A tyrosine stands on a helix in the middle of this binding site, with hydrophobic side chains and acidic residues for neighbours. It belongs to the target, a DUF2783 domain-containing protein from Pseudomonadota, and the binder is an antibody Fv. Every structure and outcome here comes from computational prediction, and none has been measured in an experiment.

The target sequence, which may be one domain of the protein: MTDLRRTRNLDDPDIAYEALIAAHDGLSAEESAAFNARLILTLVNHIGDIDVLRQAIAVAALRGDAP

The starting Fv: VH: QVQLVQSGAEVKKPGSSVKVSCKASGGSASILFISWVRQAPGQGLEWMGWILAPFDSSNYAQKFQGRVIITADESSNTAYMELNSLKSEDTAVYYCAKPPPPEGGNPFQQPKMAFGIWGQGTMVTVSS VL: DIVLTQTPLSLPVSLGDQASISCRSSQSVVHSNGKTYLHWYLQKPGQSPKLLIYKVSNRASGVPDRFSGSGSGTDFTLKISRVEAEDLGVYFCSQYIGRFRYTFGAGTKLELK

Predicted starting complex, target first:
Amino acid sequence: MTDLRRTRNLDDPDIAYEALIAAHDGLSAEESAAFNARLILTLVNHIGDIDVLRQAIAVAALRGDAP
Amino acid sequence: QVQLVQSGAEVKKPGSSVKVSCKASGGSASILFISWVRQAPGQGLEWMGWILAPFDSSNYAQKFQGRVIITADESSNTAYMELNSLKSEDTAVYYCAKPPPPEGGNPFQQPKMAFGIWGQGTMVTVSS
Amino acid sequence: DIVLTQTPLSLPVSLGDQASISCRSSQSVVHSNGKTYLHWYLQKPGQSPKLLIYKVSNRASGVPDRFSGSGSGTDFTLKISRVEAEDLGVYFCSQYIGRFRYTFGAGTKLELK
């Protein structure tokens, strides 16, 4: 798969958002940043597609050329 | 300091639609999560719905289900609320709101559903 | 739907008075994660609402310590230890219990006698 999916792809996105909030509960700002770095790399490895990653980076950077 | 700036006042006829914009600006603002709240003249606050922009997930209060569409354009850092089939009772000030900015830059450490930043409001008047 | 009932609807005060505003929910507003997302807002005439208290008792940034929140389960209270002129306006409580159920109380108007 070479295209990033920008439309809804979770049955219940609010559960995912709540899970992320709960995972950060009690962390310092530094601990939270390290947690996010590990989480991102774990998800990137699961996705396994560098073209999808590059598109996601463009979205996260708020670039006008993002898909 | 993050600000939410909304589009200007509108006068609409019954049966028409309105689309209000809400642009986040200042600092490292992001519209990850935007909620819409309205207030009829002399009345209280009424939650309409929210969008969780990265998931493209919009959720609406039951009262507005089928009439409201909340969207976001992350590249322009702007959210939109569209209300269809307008009636005179839809005359209100419409606000966008979001959680306060995170101190460490991490929105996952924000109070859930506490609206710390509000737009200035958009008056929508529905009259024949 | 969860109904938040605020009492009184109007609270006339003199400056310097202590004020107490009640918010009562029709059912428990404790989220399944054990937290209570009960918030308080002040809306001054002609202005957008301003967050005062989040999660029952936490003061938002810049909110004076004369404001305090308390309560649990279904009964919540906002107290102002000494009312000042800038405190006049309409106070709203709100709750979120998950699954798109966010509601506001009808408001309490704090006004001069």

Numbering runs sequentially along each chain rather than by an antibody scheme. Binder residues carry the prefix VH or VL, and residues without a prefix are the target's.

The tyrosine is Y17. In the starting model, VH L52 in CDR-H2 packs against it, as does VH F108 in CDR-H3, which also covers L20, I21 and H24. VH F55 rests on L10, P13 and A16. Polar contacts surround this patch, including salt bridges from VL R99 to D12, VH K112 to E18 and VL K35 to D25. Each variant is compared with the reference, the best design so far, which at first is this starting Fv.

VL R99->K, in CDR-L3, leaves the predicted stability of the complex about the same. Lysine keeps the salt bridge to D12, and VH L52 picks up a contact with P13. Either positive side chain seems able to serve this aspartate here. The mutation is not kept.

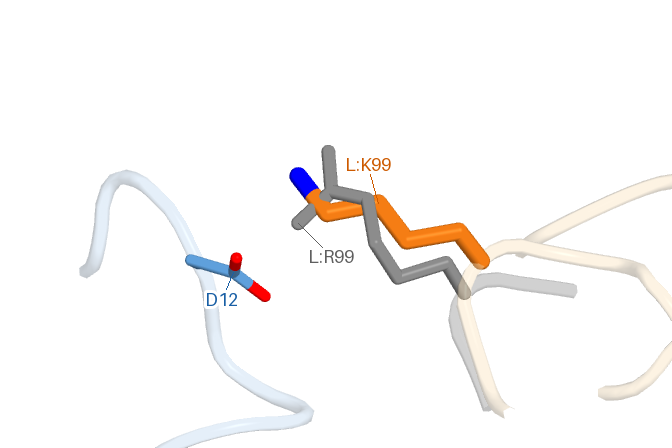
VL R99->K beside D12, with the old side chain in gray, the new one in orange and target residues in blue. These views use one predicted model apiece and draw its polar contacts as dashes; only those that persist from model to model count as bonds in the text.

Together, VH L52->I, VH F55->H and VH G104->I are predicted to destabilize the complex. In the reference, the first two positions pack on Y17 and the P13 patch, while the CDR-H3 glycine only grazes A29. The variant cannot be placed on the target with confidence, so its contacts are unknown. Branching closer to the backbone at VH 52, a more polar ring at VH 55 and added bulk at VH 104 are all plausible causes.

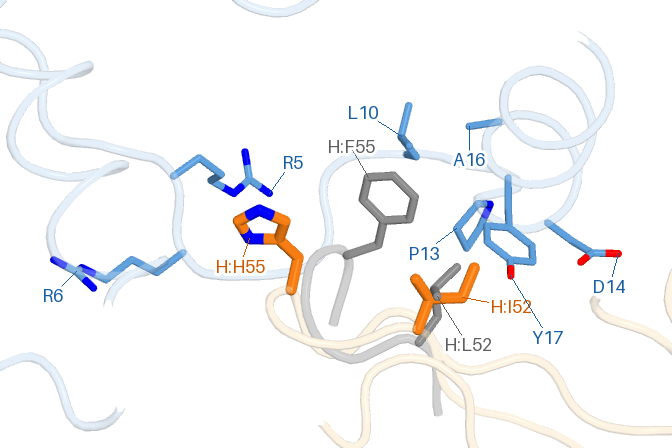
VH F55->H and VH L52->I, with target residues including L10, P13, A16 and Y17.

The pair VH F55->W and VH N106->Q is also predicted to destabilize the complex, and again no reliable pose emerges. Both mutations enlarge a side chain that already reaches the target: the phenylalanine lies on L10, P13 and A16, and the CDR-H3 asparagine hydrogen-bonds to H24 and S32. Crowding at either place could be responsible.

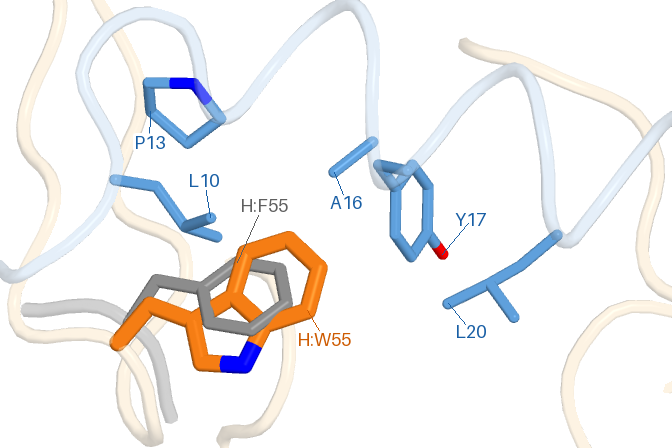
VH F55->W with L10, P13, A16, Y17 and L20.

With VH N106->S alone, predicted stability is essentially unchanged. The shorter serine holds the hydrogen bond to S32 and gives up the one to H24, which suggests that the latter contributes little. The reference stays as it is.

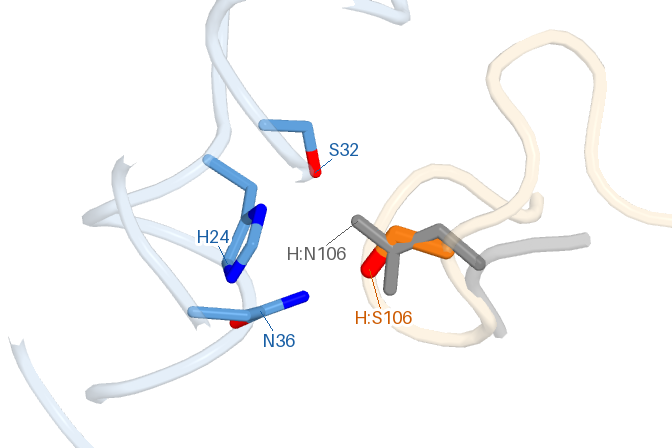
VH N106->S near H24, S32 and N36.

Combining VH D56->V, VH N106->S and VL I97->L makes no appreciable difference to predicted stability. In CDR-H2, valine packs on T7 and R8 as the aspartate did, so a negative charge appears optional there. The serine now reaches both H24 and S32, and VL 97 has no steady contact with either side chain. Elsewhere, VH K112 gains packing on I21 and VH N59 loses its hydrogen bond to D14. None of the mutations is retained.

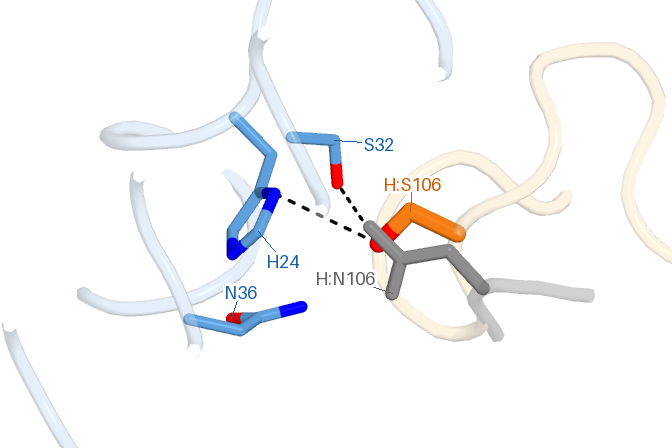
VH N106->S, one of this variant's mutations, with H24, S32 and N36.

VH N59->G with VH N106->S is predicted to stabilize the complex. Glycine removes the hydrogen bond from CDR-H2 to D14, and the serine only brushes H24, S32 and N36. New packing appears elsewhere, with VH S57 on R8 and VH Q109 on H24. Since the serine was neutral alone, the glycine probably matters, by itself or in combination, perhaps by letting CDR-H2 settle differently. Giving up a hydrogen bond need not be costly when water can take its place. This variant becomes the reference.

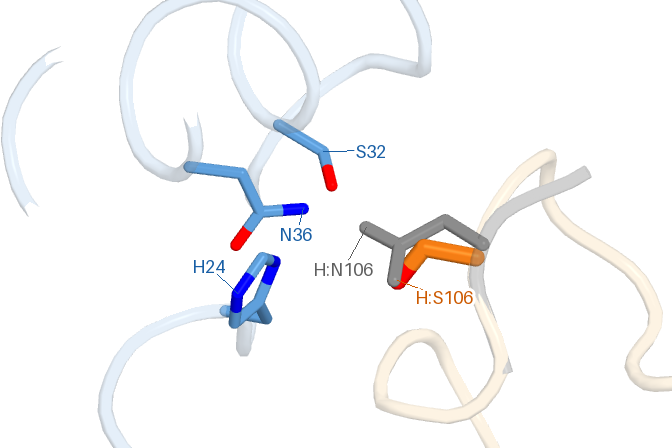
VH N106->S, made here alongside VH N59->G, with H24, S32 and N36.

A large destabilization is predicted for VH S57->I with VL R99->K. In the new reference, the small serine fits against R8 and P13, and the arginine forms salt bridges with both D12 and D14. The variant has no trustworthy pose. Isoleucine may be too bulky for the serine's place, and lysine may not cover both aspartates, but this variant cannot separate the two effects.

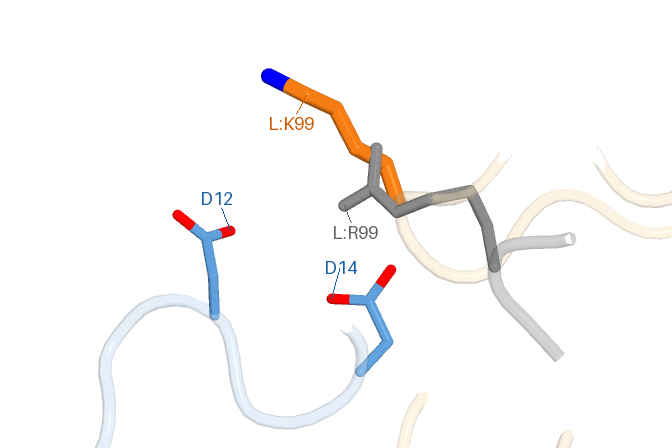
VL R99->K with D12 and D14.

VH S30->F, VH F55->Y and VH P107->K together are predicted to destabilize the complex severely, and the binder's placement becomes uncertain. In the reference, the CDR-H1 serine makes no steady contact and the CDR-H3 proline just reaches Y17. Tyrosine would bring a hydroxyl to the nonpolar patch of L10, P13 and A16, while lysine would add a charge and free the backbone that proline constrains. Any of the three mutations could contribute.

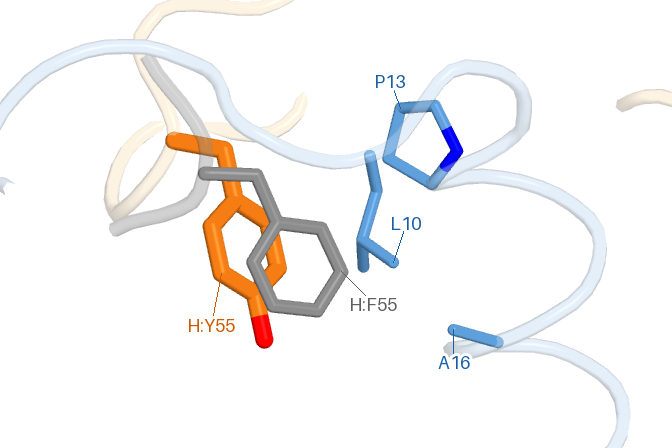
VH F55->Y with L10, P13 and A16.

Making VH F55->T and VL F100->I is predicted to destabilize the complex. Threonine gives up the packing on L10, P13 and A16, and its backbone hydrogen-bonds to that of R8 instead, while VH D56 loses its contacts with T7 and R8. In CDR-L3, the phenylalanine lay on D14 and Y17, whereas isoleucine scarcely reaches D14. VH F33 gains packing on Y17 and the VH S58 backbone bonds to R8, but these apparently do not make up for losing the broad faces of the rings.

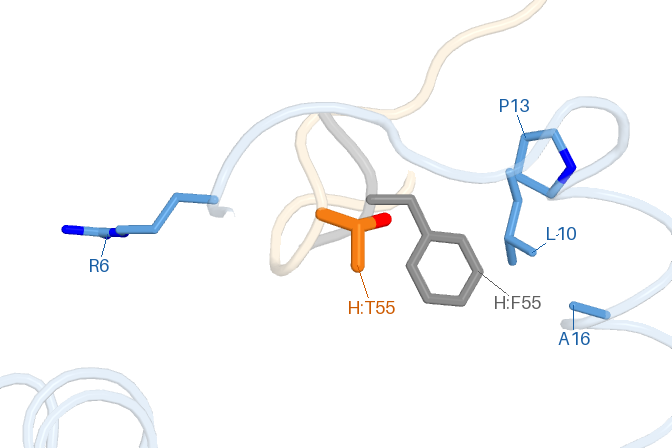
VH F55->T with R6, L10, P13 and A16.

On its own in the current reference, VL R99->K is predicted to destabilize the complex. The arginine pairs with D12 and D14 and packs on D14, but lysine retains only a faint touch on D14. Arginine's wide guanidinium group can engage neighbouring carboxylates more readily than a single amino group. That may explain why the same mutation was neutral earlier, when D12 was the only partner.

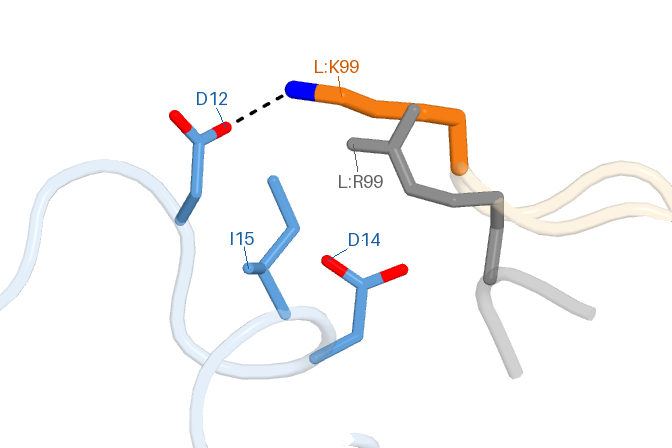
VL R99->K with D12, D14 and I15.

VH P107->F, VH P111->N and VL R99->K together are predicted to stabilize the complex. Phenylalanine packs on Y17, which the proline hardly reached, and asparagine trades proline's packing on I21 for a hydrogen bond to D25. This time lysine forms a salt bridge with D12 and a backbone hydrogen bond to D14. VH M113 also gains packing on Y17, VL Y96 on E18 and VL F100 on P13.

Because the lysine alone was unfavorable, the gain probably involves the CDR-H3 mutations, though neither is tested separately. Replacing the prolines may let the loop close around the tyrosine. All three mutations pass into the new reference.

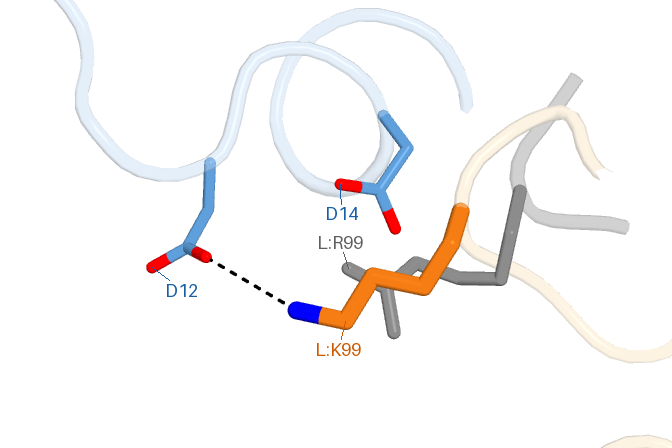
VL R99->K, made here alongside the CDR-H3 mutations, with D12 and D14.

The single mutation VH K112->H is predicted to stabilize the complex further. This CDR-H3 lysine began with a salt bridge to E18 but has no steady contact in the reference, and histidine only skims I21. The clearer changes are indirect: in CDR-L1, VL H31 gains packing on E18 and VL K35 on A22 and D25, while VH Q109 loses its packing on H24. Removing a long, charged side chain that lacks a target partner may let the light chain sit closer. The histidine joins the reference.

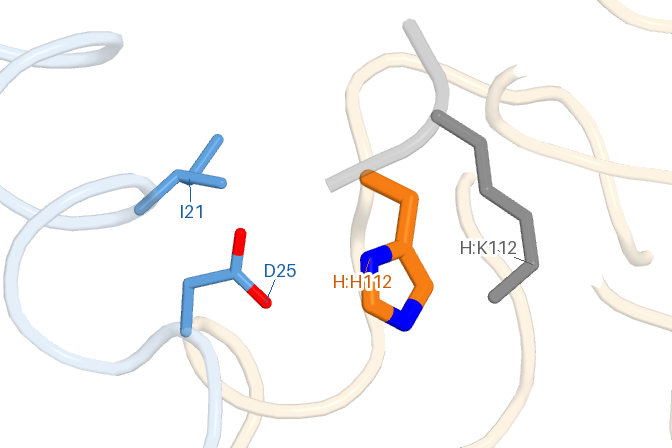
VH K112->H with I21 and D25.

For VH L52->V with VH G104->P, the prediction is a strongly destabilized complex, with no dependable pose. Valine is shorter than the leucine that packs on Y17, and proline restricts the backbone where glycine lies close to A29. The earlier variant that changed both positions also put a beta-branched residue at VH 52 and also lost its pose, but neither variant isolates a cause.

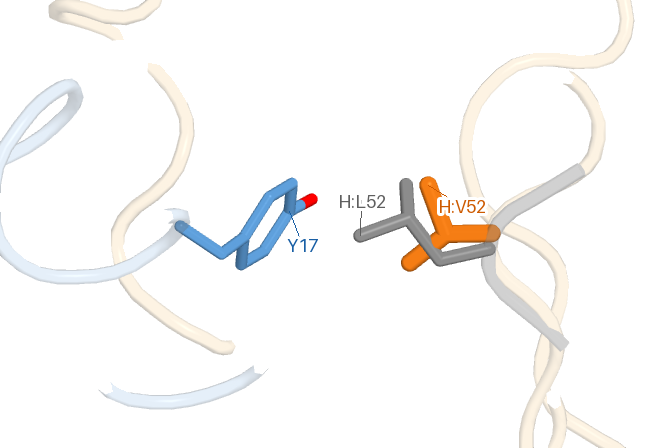
VH L52->V beside Y17, with the variant laid onto the earlier design's pose.

The set VH F107->H, VH F108->Y and VL F100->M is predicted to destabilize the complex. Histidine still packs on Y17 and adds a hydrogen bond to it, and tyrosine keeps L20, I21 and H24 while also reaching Y17. Methionine, however, loses the phenylalanine's hold on P13, D14 and Y17. VH L52 gains P13 and VH Q109 gains A29. The missing CDR-L3 ring is the most visible loss, echoing the isoleucine variant, though burying more polar rings in CDR-H3 may also carry a cost.

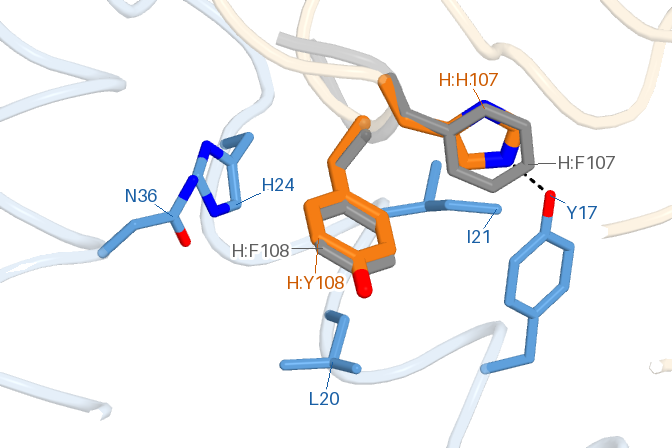
VH F108->Y and VH F107->H with Y17, L20, I21, H24 and N36.

VH S57->H with VH N111->R is predicted to destabilize the complex greatly. The pose shifts, with histidine leaving R8 to pack on P13 and D14 and hydrogen-bond to D14. The asparagine, which in this reference bonds to Y17 and packs on I21, gives way to an arginine that hardly meets D25. VH F55 loses L10 and A16, and VH D56 loses T7, despite new packing by VH W50, VH F108 and VH Q110. As with isoleucine, a larger residue at VH 57 may pry CDR-H2 out of place, although the arginine could share the blame.

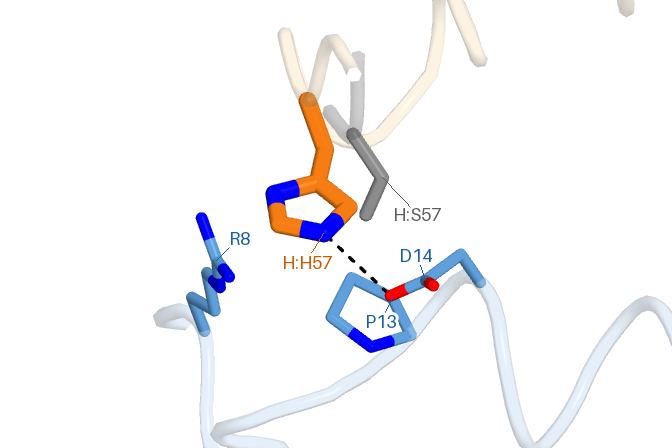
VH S57->H with R8, P13 and D14, with the old binder laid onto the new pose.

By itself, VL Y96->G is predicted to destabilize the complex sharply. This CDR-L3 tyrosine both packs on E18 and hydrogen-bonds to it, and without it the model finds no convincing pose. Glycine removes the ring and the hydroxyl at once and may also loosen the loop, so the side chain looks important even though its roles cannot be separated.

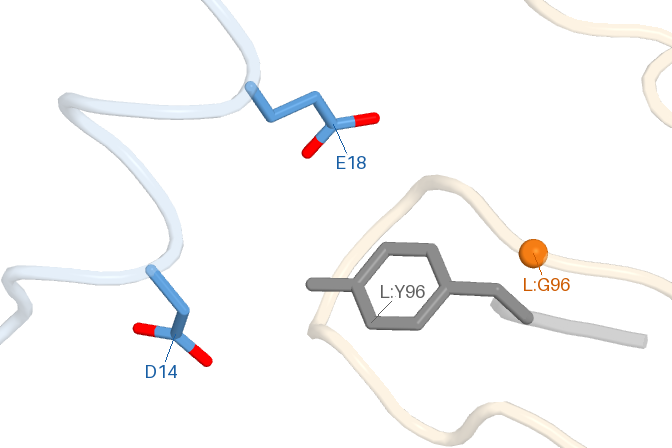
VL Y96->G with D14 and E18.

Predicted stability holds about level with VH G104->D. Aspartate, like glycine, only grazes A29, so it seems to gain nothing at this edge of the interface. Glycine is evidently not required here, which leans suspicion toward the accompanying CDR-H2 mutations in the earlier isoleucine and proline variants, without clearing those two residues. The mutation is not kept.

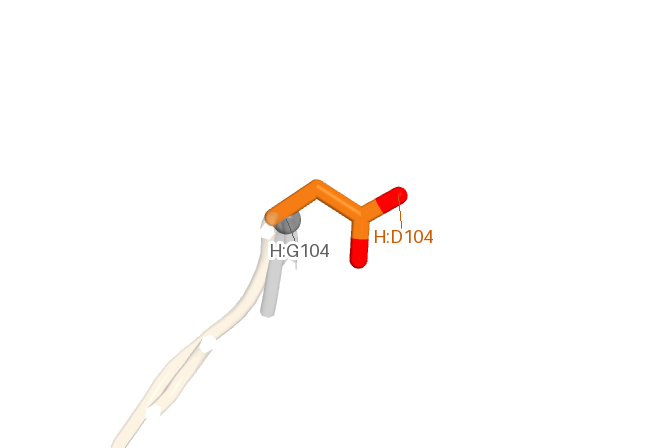
VH G104->D, with no target residue close enough to be drawn.

The best design is therefore the reference carrying VH N59->G, VH N106->S, VH P107->F, VH P111->N, VH K112->H and VL R99->K. It is predicted to form a far more stable complex than the starting Fv, and its interface is modelled with confidence.

Its sequence: VH: QVQLVQSGAEVKKPGSSVKVSCKASGGSASILFISWVRQAPGQGLEWMGWILAPFDSSGYAQKFQGRVIITADESSNTAYMELNSLKSEDTAVYYCAKPPPPEGGSFFQQNHMAFGIWGQGTMVTVSS VL: DIVLTQTPLSLPVSLGDQASISCRSSQSVVHSNGKTYLHWYLQKPGQSPKLLIYKVSNRASGVPDRFSGSGSGTDFTLKISRVEAEDLGVYFCSQYIGKFRYTFGAGTKLELK

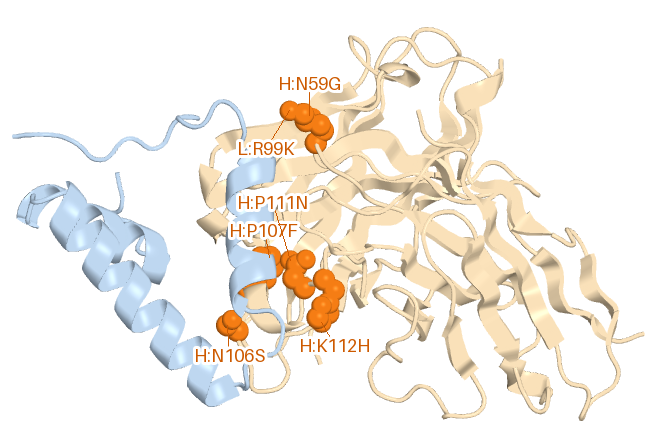
The whole final complex, with the target in pale blue, the binder in pale orange and the side chains that differ from the start as orange spheres.

Against this target, the predictions favor enclosing Y17 in aromatic and other hydrophobic side chains: VH F33, VH L52, VH F107, VH M113 and VL F100, with a hydrogen bond from VH N111. Phenylalanines cover the nonpolar surfaces on either side, VH F55 on L10, P13 and A16, and VH F108 on L20, I21 and H24. The acidic residues are best met by positive charges and hydrogen-bond donors, with VL Y96 and VL H31 at E18, VL K35 and VL K55 at D25, and VL K99 at D12. The choice between lysine and arginine at VL 99 depends on its surroundings. At the margins, VH E74 pairs with R6, and VH S106 and VH Q109 meet S32 and the backbone of L27.

The predictions also favor small residues at VH 57 and VH 59, and histidine over an unpartnered lysine at VH 112. The clearest thing to avoid is stripping the side chain from VL Y96. Replacing VH L52, VH F55 or VL F100, or enlarging VH S57, also looks unfavorable, although each was tested only alongside other mutations.